# Fitting a nanobody to a mixed surface on BolA

How can one binder satisfy charged, polar and greasy groups that lie side by side? The site on the cell division protein BolA, from Gammaproteobacteria, poses this problem: it combines lysines, an aromatic ring and aliphatic side chains with a strand whose backbone can accept a partner. The structures here are modeled, so read every effect on binding as a prediction, not a measurement.

The target sequence is: MESDKIKEMLASALGDCDIEVDITGNKLVLRLVSDIFEGLSQVKRQKKVYAILNDMVTSGEVHAVTMYTSTPREIGR

The starting nanobody is: QVQLQESGGGLVQAGGSLRLSCAVSGITVSINNMYWYRQAPGKQRELVAIIWANGNILYADSAKGRFTISRDNTKNTVYLQMDNLKPEDTAVYYCNADYNGEEYWGQGTQVTVSS

Numbering runs sequentially along each chain, without an antibody scheme. Initially, the binder's CDR2 loop lies across the target's helical Y50, N54 and V57 and reaches the strand at A64 and V65. Binder CDR1 and CDR3 meet target K47, while the framework touches target V43 and K27. Each variant is built on the running best and compared with it.

## 1. What happens when W52->M and N56->K are combined in CDR2?

The predicted effect is strongly negative. Binder W52 had packed against target Y50, N54 and V57, while binder N56 hydrogen-bonded to target N54 and T58. The variant has no reliable pose. Losing a broad ring could matter, as could adding a long, charged chain, and the pair cannot separate them.

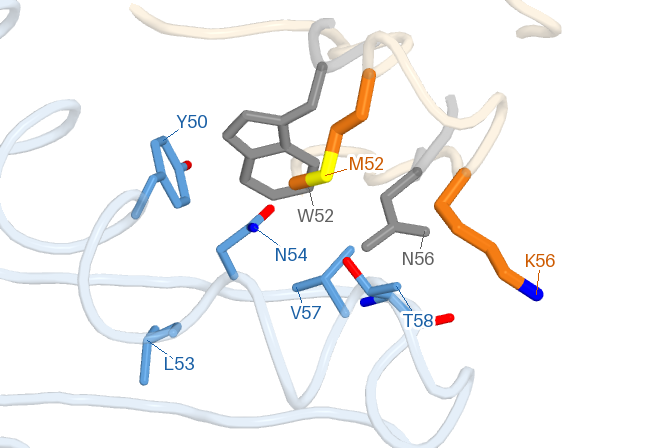
W52->M and N56->K near target Y50, N54, V57 and T58, with old side chains gray, new ones orange and target residues blue. These views use one predicted model apiece and draw its polar contacts as dashes; the discussion ignores those that don't recur across predictions.

## 2. How do Y35->R in CDR1 and L58->F in CDR2 fare together?

They have a large negative predicted effect, and the model cannot place the binder with confidence. Binder Y35 had rested on target K47, and binder L58 on target V57, H63, A64 and V65. Arginine might repel the lysine, or phenylalanine might crowd the strand.

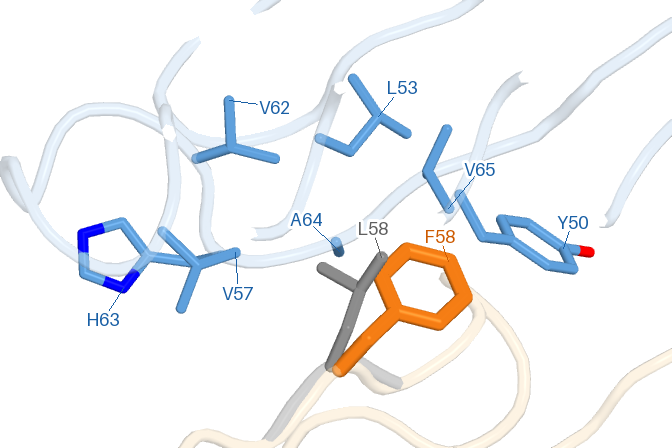
L58->F near target V57, H63, A64 and V65, with the variant laid onto the earlier design's pose.

## 3. What does Y35->M do alone?

The predicted effect is negative, with no dependable pose. Methionine is hydrophobic but lacks the flat face that tyrosine offers target K47. Aromatic rings suit both a lysine's carbon chain and its charge, which may explain the preference.

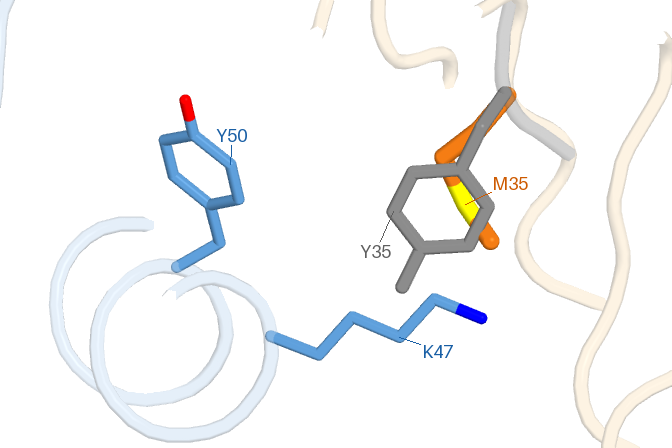
Y35->M beside target K47 and Y50.

## 4. What follows from E103->W in CDR3?

A sharply negative effect is predicted. Binder E103 only grazes target V43 and K44, yet the tryptophan variant has no settled placement. So light a contact explains little, though added bulk or the loss of an acid near lysines could contribute.

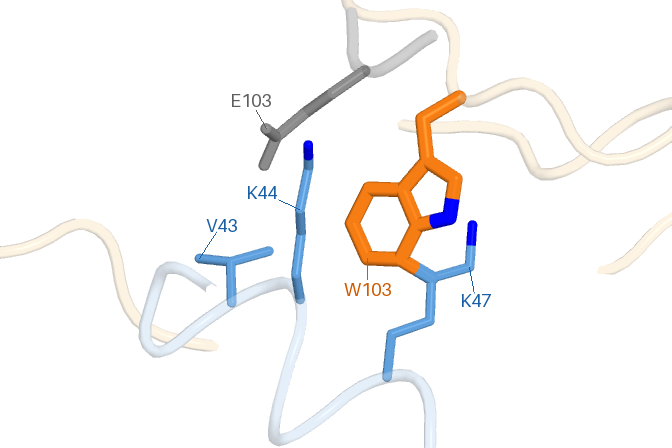
E103->W near target V43, K44 and K47.

## 5. And what about E103->D?

Here the predicted effect is neutral. The shorter acid forms salt bridges with target K44 and K47, where glutamate had made only glancing contact. Exposed ion pairs often gain little over their interactions with water, which may apply here. The starting design remains the running best.

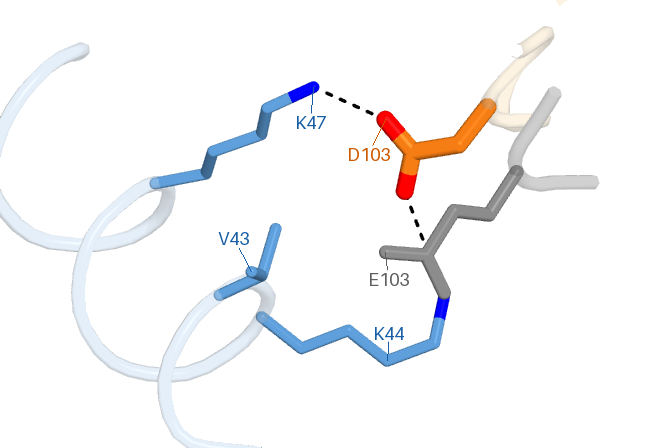
E103->D near target V43, K44 and K47.

## 6. What comes of pairing I50->F with Y59->T in CDR2?

The pair's predicted effect is heavily negative. Binder I50 had packed on target Y50, and the backbone of binder Y59 had hydrogen-bonded to that of target V65. With no trustworthy pose and two swaps, the cause stays open.

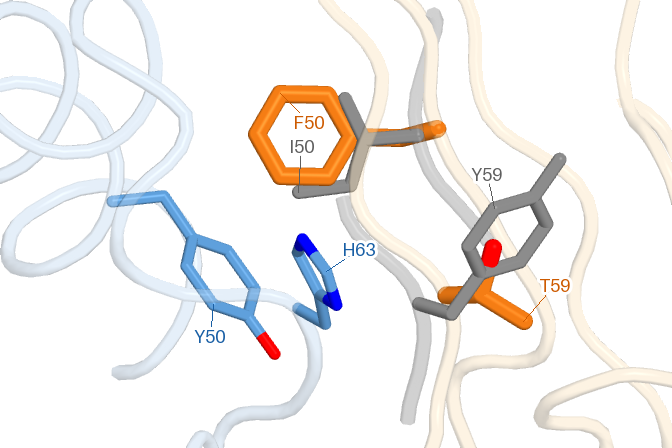
I50->F and Y59->T near target Y50 and H63.

## 7. What is the effect of W52->T?

It is predicted to be strongly negative, and the pose becomes uncertain. Threonine is probably too small to cover target Y50, N54 and V57 as tryptophan does. Together with the methionine variant, this suggests that a ring is useful here.

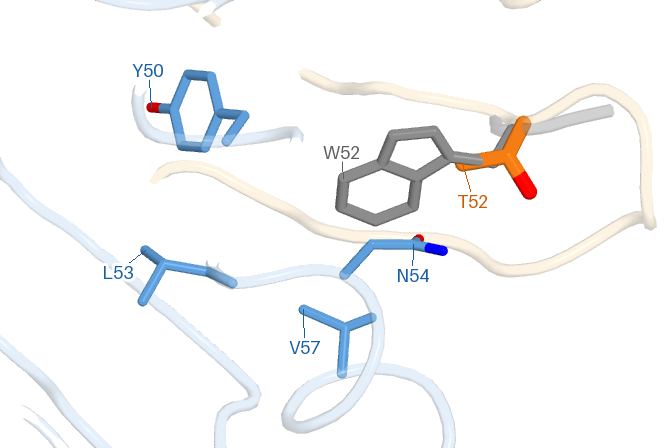
W52->T near target Y50, N54 and V57.

## 8. How does the binder respond to Y35->D with I50->L?

The predicted effect is negative, and no convincing pose emerges. Aspartate could in principle pair with target K47, but it removes the ring that lay against that lysine. Leucine also reshapes the contact with target Y50, so either swap could be responsible.

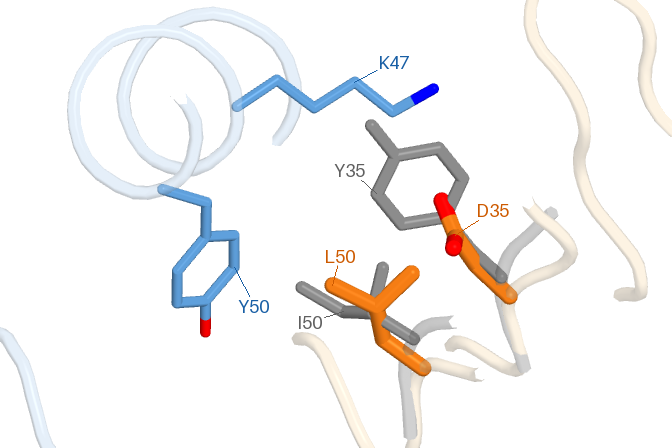
Y35->D and I50->L near target K47 and Y50.

## 9. What does Y59->S change?

This swap has a negative predicted effect and leaves the placement unresolved. Binder Y59 bonds to target V65 through backbone atoms that serine also has, so that contact does not explain the result. The ring may help hold the binder's own backbone in position.

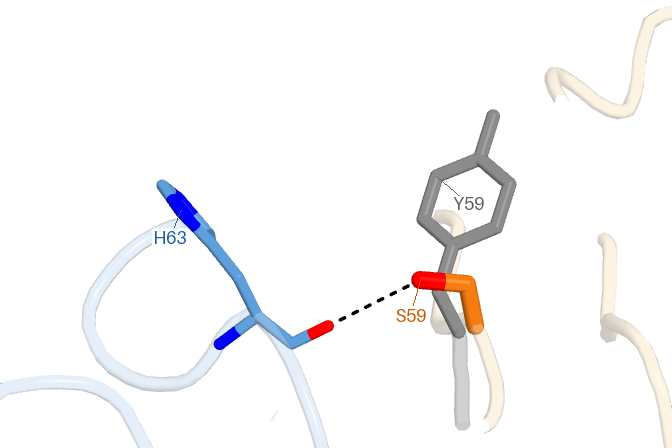
Y59->S near target H63.

## 10. How does W52->Y compare?

The predicted effect is positive, making this variant the running best. Tyrosine keeps the packing on target Y50 and N54, gives up that on V57, and adds a hydrogen bond to the backbone of target Y50. Nearby, binder L58 reaches target L53, and binder Y59 gains a backbone bond with target H63. A smaller ring with a hydroxyl seems to let the loop seat better.

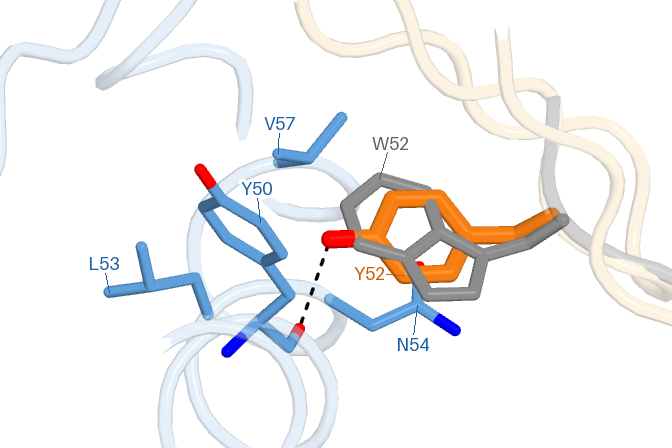
W52->Y near target Y50, L53, N54 and V57.

## 11. With Y52 in the binder, what does N56->L do?

Its predicted effect is steeply negative. Leucine still touches target V57 but cannot make asparagine's hydrogen bonds to target N54 and T58. Binder L58 also shifts, leaving target L53 and A64 for Y50. The branched, greasy side chain may fit poorly at this partly polar spot.

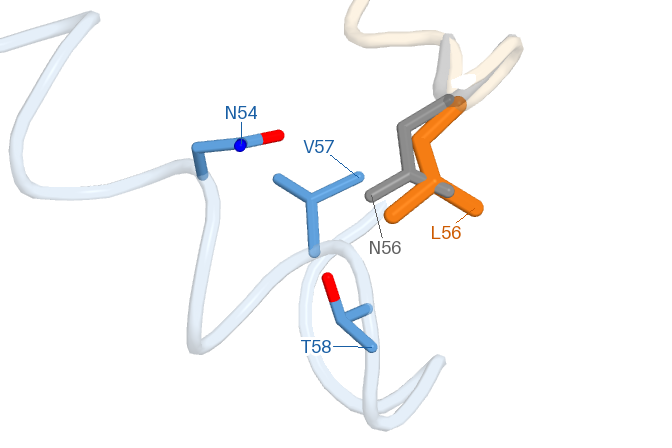
N56->L near target N54, V57 and T58.

## 12. What does N56->A do at the same position?

A positive effect is predicted, and the swap is carried forward. Alanine gives up the same hydrogen bonds but packs on target V57 and T58. Binder N54 now hydrogen-bonds to target T58, and binder Y52 reaches target V57. Binder L58 trades target L53 for Y50, and binder D61 loses its backbone bond with target V65.

Since both leucine and alanine lose asparagine's bonds, size is the likelier difference: a methyl group may leave room for its neighbors to close in.

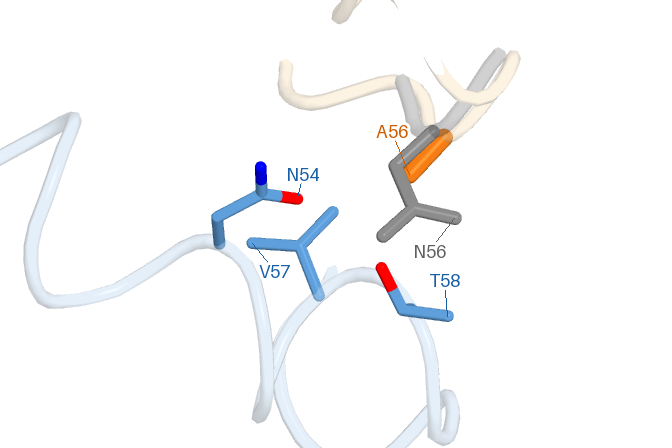
N56->A near target N54, V57 and T58.

## 13. What happens with L58->I and Y59->R together?

The predicted effect is strongly negative, with no credible pose. In the running best, binder L58 touches target Y50, V57, H63, A64 and V65, while binder Y59 pairs with the backbone of target H63 and V65. Moving a branch point or replacing a ring with a charge could each disturb this stretch.

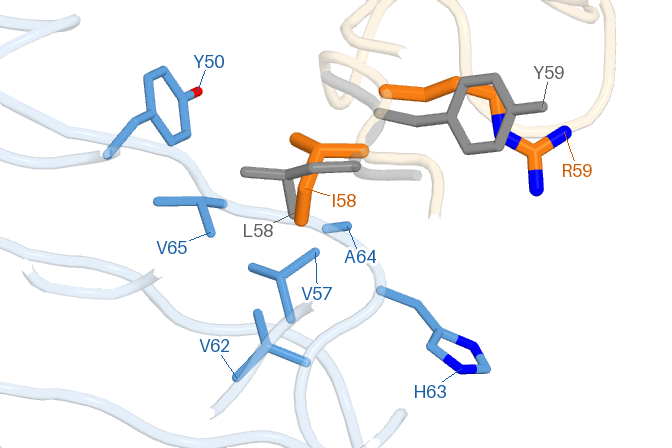
L58->I and Y59->R near target V57, H63, A64 and V65.

## 14. How does L58->F fare on its own?

Again a large negative effect is predicted, and the pose is uncertain. This time phenylalanine alone is responsible. Its rigid ring is probably too bulky for the space leucine fills between the target's helix and strand.

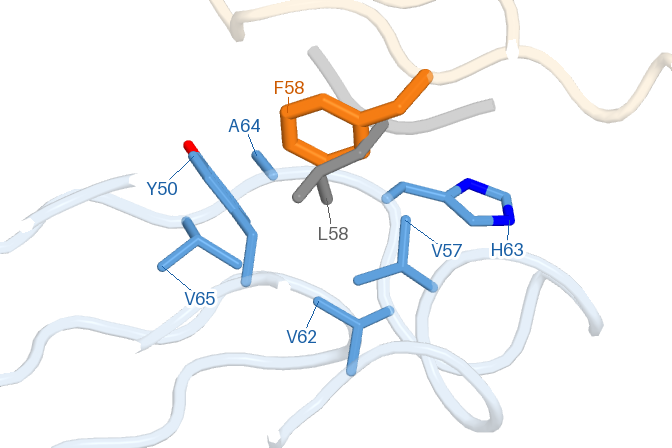
L58->F near target Y50, V57, H63, A64 and V65.

## 15. What do N33->D in CDR1 and I57->A in CDR2 bring?

Their joint predicted effect is positive, and both join the running best. Binder position 33 has no steady target contact before or after. Binder A57 brushes target V57, as isoleucine did, and now H63 too. Binder N54 gains a hydrogen bond to the target's own N54, while binder L58 leaves target Y50. An indirect adjustment of the loops is plausible, but neither swap can be credited alone.

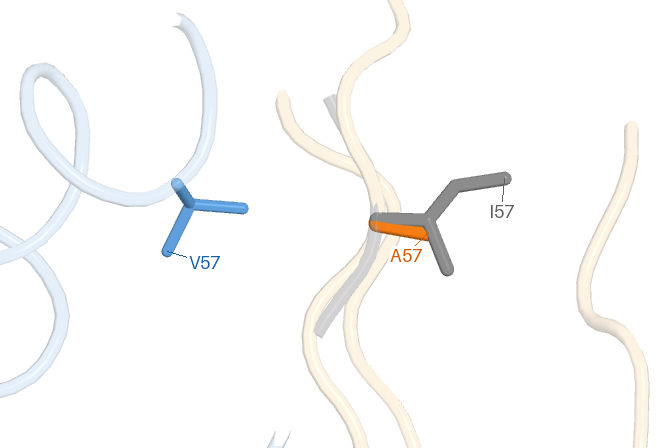
I57->A near target V57.

## 16. What results from Y59->K?

The predicted effect is strongly negative. The backbone bonds to target H63 and V65 both persist, so the contacts offer no explanation. As with serine, losing the ring may weaken support within the binder.

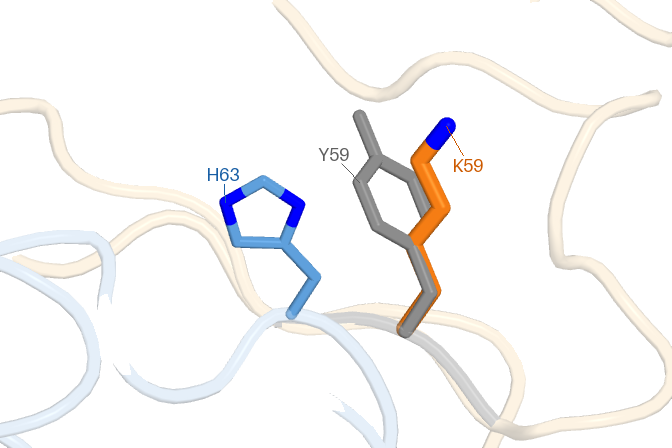
Y59->K near target H63.

## 17. What is the outcome of L58->V?

This swap is predicted to have a large negative effect. Valine keeps target V57 and H63 and picks up Y50, but no longer reaches A64 or V65. The hydrogen bond between binder N54 and target N54 also disappears. Valine appears too short to span helix and strand.

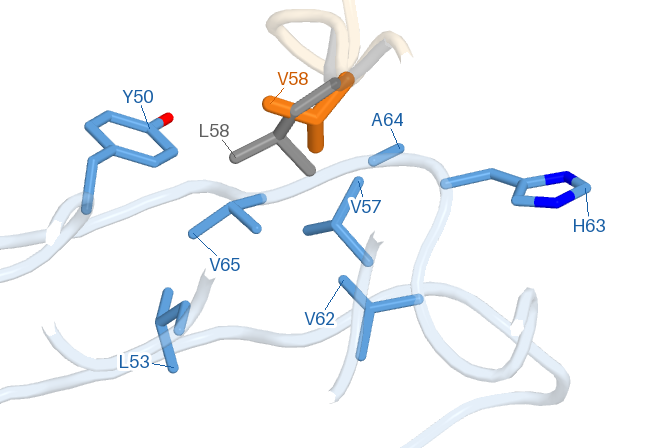
L58->V near target Y50, V57, H63, A64 and V65.

## What the target wants from a binder

The overall best is variant 15, which carries N33->D, W52->Y, N56->A and I57->A. Its predicted effect relative to the start is strongly positive, and its interface is modeled with confidence.

Its sequence is: QVQLQESGGGLVQAGGSLRLSCAVSGITVSINDMYWYRQAPGKQRELVAIIYANGAALYADSAKGRFTISRDNTKNTVYLQMDNLKPEDTAVYYCNADYNGEEYWGQGTQVTVSS

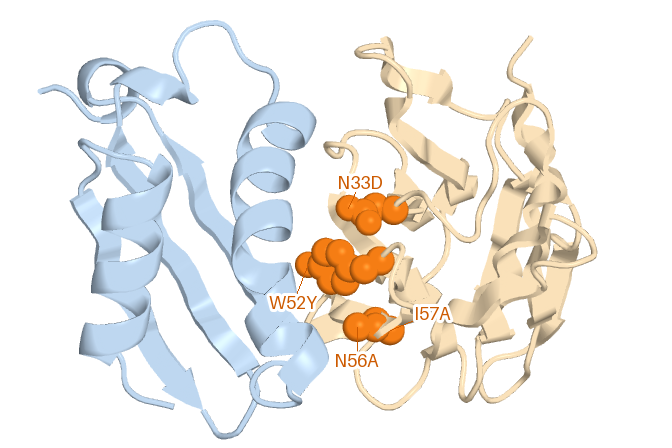
The final complex, with the target pale blue, the binder pale orange and side chains that differ from the start shown as orange spheres.

The predictions favor a closely fitted CDR2. Against the target's helix, they prefer tyrosine at binder position 52 for packing and a backbone hydrogen bond, and a small alanine at 56, with binder N54 bonding to target N54 and T58. Toward the strand, they favor leucine at binder 58 and tyrosine at 59, whose backbone pairs with target H63 and V65.

Around target K47, the models favor keeping the ring of binder Y35, accompanied by binder Y37, the hydrogen bond from N96 and the salt bridge from D98. Binder L47 and I50 cover target Y50, binder Y37 and W105 cover target V43, and binder D61 pairs with target K27, though none of these supporting residues is tested alone. Either acid serves at binder 103.

On the binder, the predictions argue against removing the rings at 35, 52 or 59, placing leucine at 56 or tryptophan at 103, and making 58 larger or smaller. They also suggest that extra salt bridges need not help, and that a hydrogen bond can be given up when the surrounding loop fits better.